Nanobody design against a bacterial copper-binding protein

The target is a bacterial copper-binding protein, or possibly one domain of it.

Target sequence: MKKVILTVALAASTLIAFQACNNGGDNSSSTEIENTDVVPSGTYTGTANKVDPDEKEVYVKTSDGKMLELYFTDQTKLMQNGQTASFDALKEGQNLEVTVEKKGNRLEPMEVNIIQ

Starting binder, a nanobody of 125 residues: QVQLQESGGGLVQAGGSLRLSCAASGRTSRVKPMGWYRQAPGKEREFVATITRLGSTDYADSVKGRFTISRDNAKNTVYLQMNSLKPEDTAVYYCAAGRRNRRRGLREPENYDYWGQGTQVTVSS

Structure prediction before any mutation:
């Protein structure tokens, strides 16, 4: 009697080439955000999409769909309800008005105003 | 701050392989993209490869298909597997790390905030 030859097909591990981008995606605080934008100096409105208190960093999703990665400096003024606030007042989901200065390919936040 | 330490450089004959490693230490929460640059004598430092925390890669045309960048985020380490080495690959190889996420311009050295001391790679005929 002839043996039954079971040909096991080699499992093709399809390496998913990561395709470009999550433009405009809403991200939680644990999600790494790699689609950020450099915008002209000016004032923008948006939401705090991700906040990192240890690095004093906020990702702001602007109303026109940009994602700004902002590191606070000693010069950055944070305001809430007309009063100066510490960074810990800044929480994900808040509405913000941010004033930024473009320095090369980076943004420096000059003023951040927590609207809600 | 972040410190970067390269290893794995050396002398190899043309057609050979080397694997470079670069370990980041210190405030590694600031380590976002990692990459490799190289500088041959008398030339400007040039881009070799970059990899983001999510694993997106880019390569200089001169190394595409021969070099593979990878990273281990748990170890804060980036690797460069260099195959089919040519004499023109001879250079000091520098590890770089940036603190900002970017989708564009990762070939530009100004997107990298931390630099290693370099490791020599010499490819002989």
């Amino acid at each position: 009697m002839k043996k039954v030859i079971l040909t096991v097909a080699l499992a093709a591990s399809t390496l998913i080439a990561f395709q470009a981008c999550n433009n405009g995606g809403d991200n939680s605080s644990s999600t790494e955000i790699e689609n950020t934008d450099v915008v002209p100096s000016g004032t923008y409105t948006g939401t705090a999409n991700k906040v990192d208190p240890d690095e004093k960093e906020v990702y702001v999703k602007t109303s026109d769909g940009k994602m700004l990665e902002l590191y606070f400096t000693d010069q950055t003024k944070l305001m809430q309800n007309g009063q100066t606030a510490s960074f810990d007042a800044l929480k994900e989901g808040q509405n913000l008005e941010v004033t930024v200065e473009k320095k090369g390919n980076r943004l420096e936040p000059m003023e951040v105003n927590i609207i809600q | 701050q972040v410190q970067l330490q390269e290893s794995g450089g050396g002398l190899v004959q043309a057609g050979g392989s080397l694997r470079l490693s670069c370990a980041a230490s210190g405030r590694t929460s600031r380590v976002k993209p990692m990459g490799w640059y190289r500088q041959a004598p008398g030339k400007e430092r040039e881009f070799v490869a970059t990899i983001t925390r999510l694993g997106s890669t880019d390569y200089a045309d001169s190394v595409k298909g021969r070099f593979t960048i990878s990273r281990d985020n748990a170890k804060n380490t980036v690797y460069l597997q260099m195959n089919s080495l040519k004499p023109e690959d001879t250079a000091v190889y520098y590890c770089a790390a940036g603190r900002r996420n970017r989708r564009r311009g990762l070939r530009e050295p100004e997107n990298y905030d931390y630099w290693g001391q370099g490791t020599q790679v010499t490819v002989s005929s």

The site on the target combines loop residues (E32 through V38, D54, E55 and N105) with strand residues (E57, Y59, E69, Y71, R106 and L107). Numbering runs sequentially along each chain, with no antibody scheme, and CDR1, CDR2 and CDR3 are the binder's variable loops. Every structure and outcome here comes from prediction, and none has been measured. The starting design, which the model cannot place confidently on the target, is the first running best.

Round 1 makes the replacement R103Y in CDR3, and predicted binding is about unchanged. An aromatic ring takes the place of a positive charge, but neither version has a reliable placement, so there are no contacts to compare. The starting design stays.

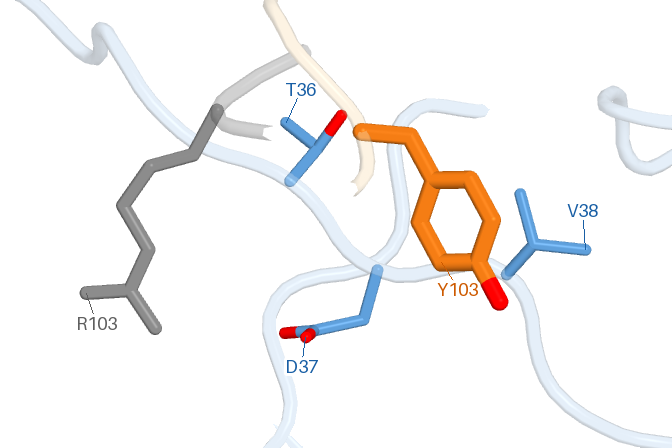
R103Y near target T36, D37 and V38, with the old binder laid onto the new pose, the old side chain gray, the new one orange and target residues blue. Each close-up shows one of several predicted models, with close polar atoms joined by dashes; the description keeps to bonds found in a majority of the models.

Round 2 tries R53S+S56L+R99Y, which gives a poorer predicted binder. The set removes arginines from CDR2 and CDR3 and turns a small polar CDR2 residue into leucine. The pose is uncertain before and after, so contacts cannot explain the decline, and the set is dropped.

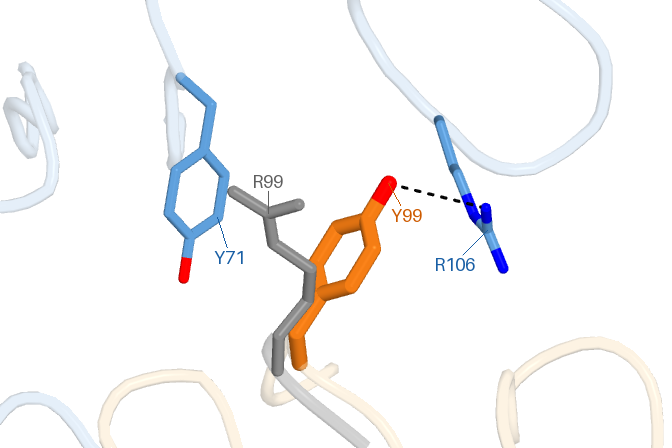
R99Y with target Y71 and R106.

Round 3, G98S in CDR3, makes the design far more likely to bind, by the model. A confident pose appears, although the new serine only grazes target R106. So slight a contact hardly explains the gain. Serine allows fewer backbone conformations than glycine and may steady the loop in a shape that fits the site. This design becomes the running best.

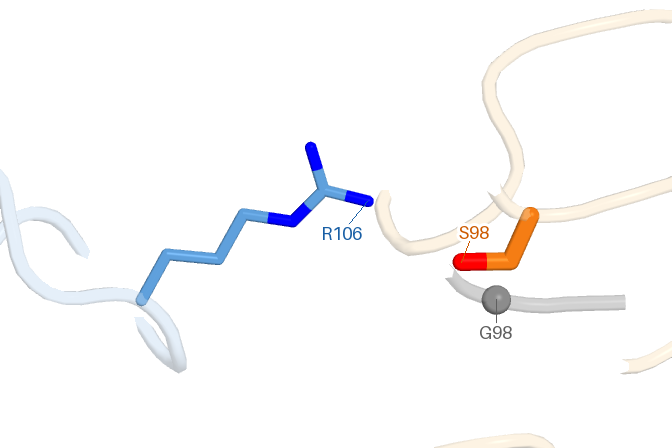
G98S with target R106.

Round 4 applies R27T+R104L+N111Y and is computed to be strongly unfavorable. In the running best, R27 of CDR1 forms a salt bridge with target E55 and a hydrogen bond to the backbone of target D54. The backbones of binder R104 and N111 bond to target N105 and R106, respectively. The variant has no dependable pose and is discarded. Threonine cannot supply the salt bridge, but any of the three replacements could be responsible.

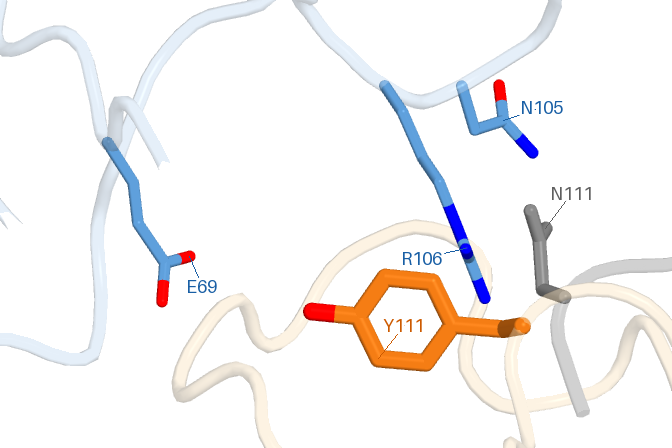
N111Y with target E69, N105 and R106.

Round 5, R27F+N101R+R102M, is predicted to destabilize the complex greatly. Beforehand, binder N101 hydrogen bonds to target E32 and Y59, while binder R102 lies against target V38 and bonds to target N105 and the T36 backbone. Afterward the placement is uncertain. Phenylalanine and methionine lack arginine's charge and hydrogen bond donors, and the new arginine may crowd its surroundings, but these effects cannot be separated. None is kept.

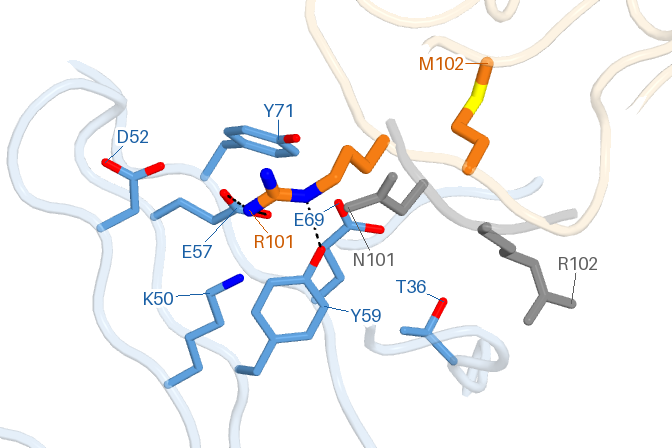
N101R+R102M among target residues including T36, E57, Y59, E69 and Y71.

Round 6 introduces Y112E in CDR3, and the result is a far poorer predicted binder. The tyrosine only brushes target R106, yet with glutamate the model loses confidence in the pose. Direct contacts do not account for this. The ring may support the binder's own loop, or the added charge may suit this acidic site poorly. Y112 stays.

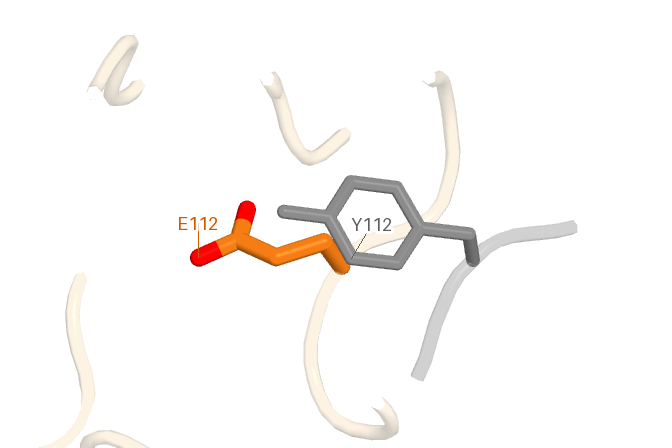
Y112E, with no target residue close enough to be drawn.

Round 7 makes D113E in CDR3, which is computed to be unfavorable. The aspartate forms a salt bridge with target R106, whereas glutamate, one carbon longer, finds no lasting partner. The pose shifts, adding contacts around target I33 and E34 but breaking hydrogen bonds from binder R100 and R102 to target L107, T36 and E69. Charge alone seems insufficient without the matching reach, and D113 is retained.

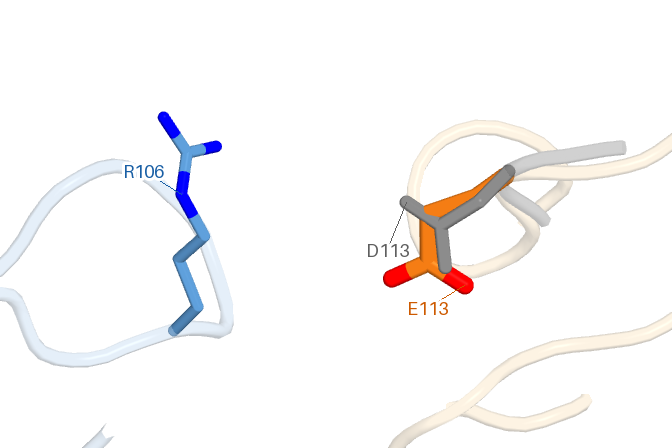
D113E with target R106.

Round 8, K32Y in CDR1, leaves the design much less likely to bind, by the model. The binder's lysine pairs with target E32, and with tyrosine no trustworthy pose remains. A bulky neutral ring cannot form that salt bridge, which plausibly helps locate the binder. The lysine is kept.

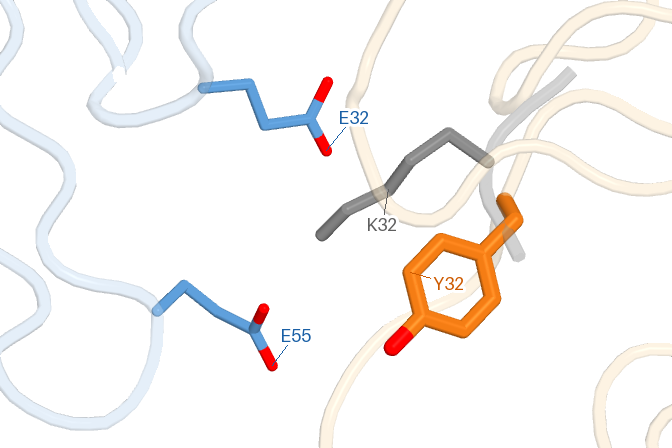
K32Y with target E32 and E55.

Round 9 tries R100K in CDR3 and is predicted to destabilize the complex severely. The arginine rests against target Y71 and R106, despite sharing the latter's charge, and bonds to the backbone of target L107. The lysine variant cannot be placed reliably and is set aside. Lysine keeps the potentially repulsive charge while giving up the flat guanidinium group, which probably provides the useful packing.

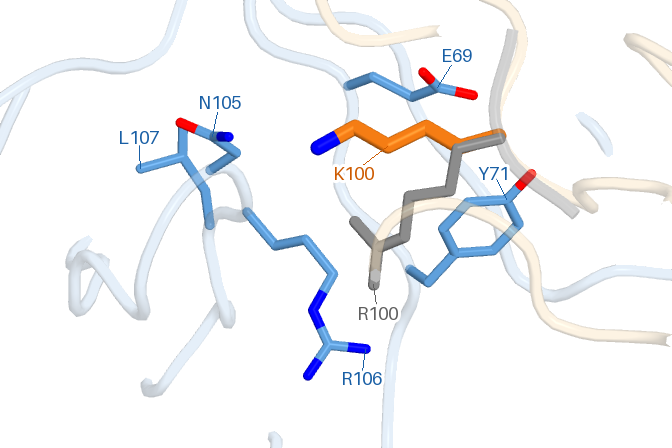
R100K with target E69, Y71, N105, R106 and L107.

Round 10 makes N101A in CDR3, giving a better predicted binder. Alanine gives up the hydrogen bonds to target E32 and Y59 but still touches E32 and keeps its backbone bond to target E69. The pose shifts, bringing binder R100 against target E69 and binder R103 against target E34. A smaller side chain may let the loop settle closer, outweighing polar bonds that have to compete with water. N101A is carried forward.

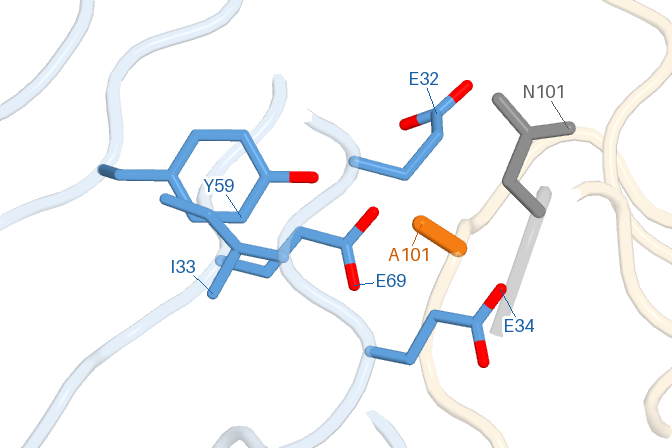
N101A with target E32, I33, E34, Y59 and E69.

In round 11, D113N makes the design less likely to bind, by the model. Asparagine is about the size of aspartate but neutral, and the salt bridge to target R106 disappears. So do binder N111's backbone bond to R106 and binder R100's packing against target E69. Together with round 7, this suggests that the position needs both negative charge and short length. D113 stays.

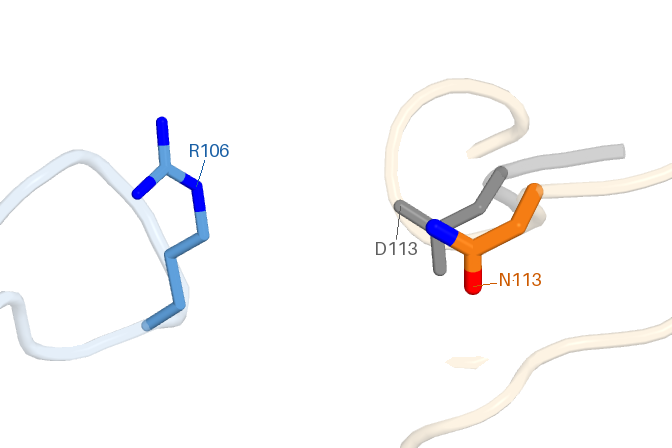
D113N with target R106.

Round 12, L54F in CDR2, is computed to be unfavorable. Leucine sits against target E32 and E34 and bonds to E34 through its backbone. Phenylalanine extends the packing to target T31 but loses that bond, and in the shifted pose binder R102 and R104 lose their bonds to target N105. The larger ring appears to gain local contact at the expense of CDR3, and it is not kept.

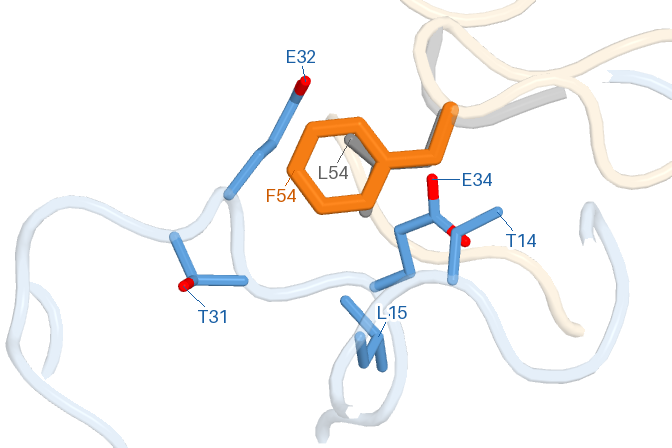
L54F near target T31, E32 and E34, with the old binder laid onto the new pose.

Round 13 introduces R100H, which is predicted to stabilize the complex. Histidine preserves the packing against target E69, Y71 and R106 without holding a like charge next to R106, and binder N111 now leans on target N105. A flat, mostly neutral ring seems to offer arginine's packing surface without its repulsion, a reading that also fits the lysine result. R100H joins the running best.

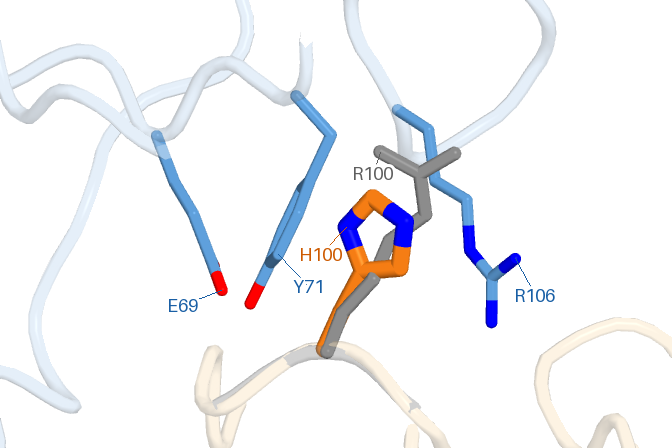
R100H near target E69, Y71 and R106, with the old binder laid onto the new pose.

Round 14 makes K32Q and yields a far poorer predicted binder. By now the binder's lysine forms salt bridges with target E32 and E57, and with glutamine the pose becomes uncertain. Glutamine is flexible and polar, so bulk is an unlikely cause. The loss it shares with tyrosine is the positive charge, which is probably what matters. K32 remains.

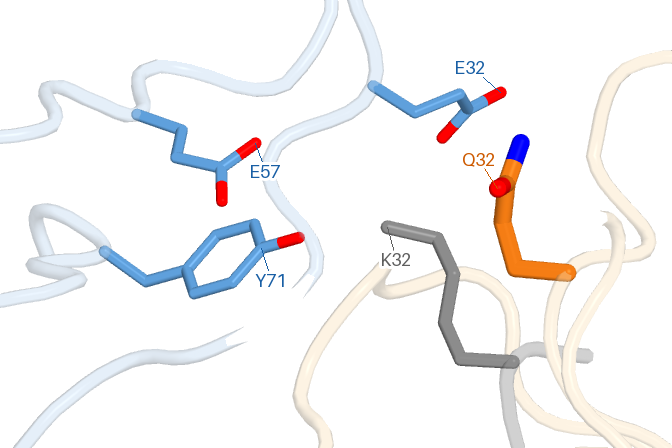
K32Q with target E32, E57 and Y71.

Round 15, R102K in CDR3, is predicted to destabilize the complex. Arginine spans the site, bonding to the target's T36 backbone and N105 while lying against V38 and N105. Lysine keeps the position's backbone bond to target E69 and reaches the N105 backbone, but loses the rest. Binder R104 and N111 also let go of N105. Arginine's broad, branched tip apparently links these target loops better than an amine does, and it is retained.

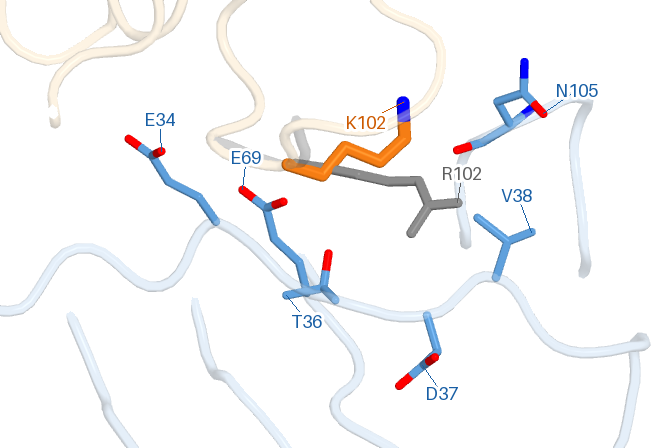
R102K with target E34, T36, D37, V38, E69 and N105.

Round 16 combines R30Y+H100I+R102K and is computed to be highly unfavorable. In CDR1, R30 had a salt bridge to target E55, and tyrosine makes no consistent contact. Isoleucine touches target R106 but no longer E69 or Y71, and lysine again misses the target T36 backbone. Binder K32 and R104 pick up salt bridges to target E55 and D37, while binder R27 and S29 lose E55 and binder S98 loses its bond to R106. R102K probably contributes, given round 15, but the other replacements are not isolated. All are discarded.

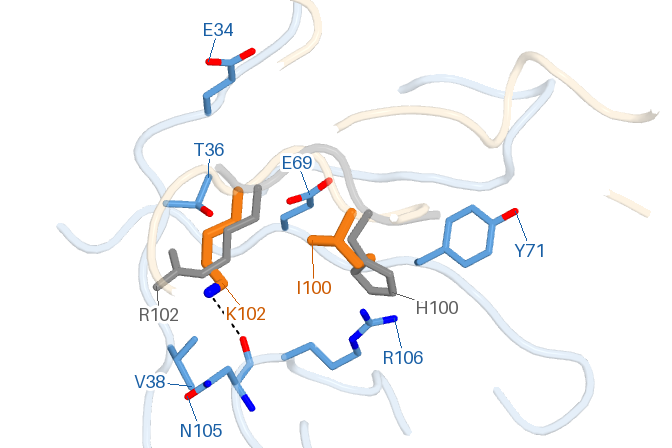
H100I+R102K among target residues including T36, V38, E69, Y71, N105 and R106.

Round 17 combines S56N+H100Y+R104E, and the design is more likely to bind, by the model. In CDR2, asparagine forms a hydrogen bond with target E34, which serine scarcely reached. Tyrosine meets target E69, Y71 and R106 as histidine did, with a larger ring. Binder position 104 bonds to target N105 through its backbone, so that contact survives the charge reversal. The new bond and broader ring are plausible contributors, though no single replacement can be credited. All three are carried forward.

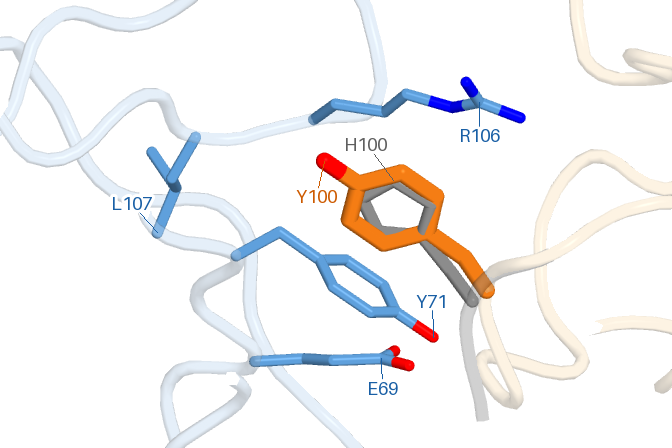
H100Y with target E69, Y71, R106 and L107.

Round 18 makes R99L in CDR3, giving a much poorer predicted binder. Leucine keeps the packing and backbone bond to target Y71 but cannot form arginine's salt bridge with target E55. As the pose shifts, binder A101 leaves target E32 and bonds to target N35 and T36. Binder K32 loses its salt bridge to target E32, and binder S98 its bond to target R106. The charge pair with E55 may hold the wider interface in register, and R99 stays.

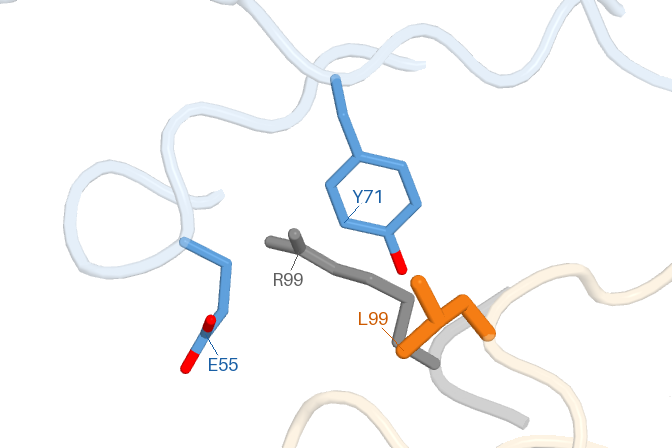
R99L with target E55 and Y71.

The best design overall comes from round 17 and differs from the start by S56N+G98S+R100Y+N101A+R104E. It is a far better predicted binder than the starting nanobody, with a confidently modelled interface.

Final sequence: QVQLQESGGGLVQAGGSLRLSCAASGRTSRVKPMGWYRQAPGKEREFVATITRLGNTDYADSVKGRFTISRDNAKNTVYLQMNSLKPEDTAVYYCAASRYARREGLREPENYDYWGQGTQVTVSS

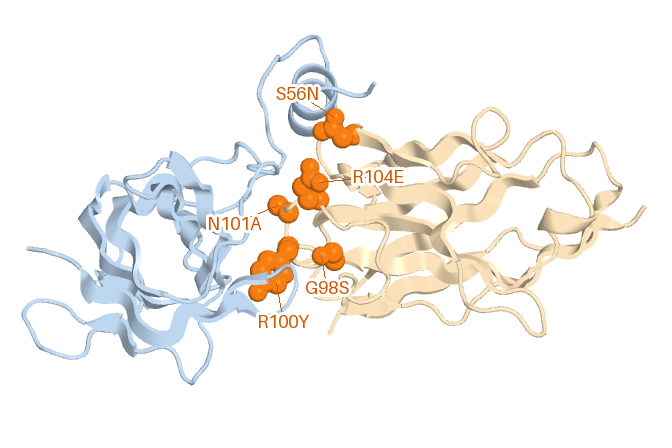
The whole final complex, with the target pale blue, the binder pale orange and the side chains that differ from the start as orange spheres.

The predictions favor a binder that meets this target's glutamates with positive side chains. Binder K32 pairs with target E32 and E57, binder R53 with target E32, and binder R27, R30 and R99 with target E55. The evidence is strongest for K32 and R99, where neutral replacements made alone carry a large predicted cost. The others change only in combinations.

Around target R106, the model prefers a short acid at binder position 113 and a flat, uncharged ring at 100, which also covers target E69 and Y71. Elsewhere in CDR3 it favors serine over glycine at 98, a small alanine at 101, and arginine at 102 to link target T36, V38 and N105. In CDR2, binder T52, L54 and N56 gather around target E34 with modestly sized side chains. Binder position 104 makes its contact through the backbone and accepts glutamate in the combination tried.

The predictions argue against neutralizing binder positions 32 or 99, substituting lysine at 100 or 102, lengthening or neutralizing D113, enlarging L54 to phenylalanine, and turning Y112 into glutamate, even though that tyrosine hardly meets the target. At this site, a replacement that preserves charge can still weaken predicted binding when its shape or reach differs.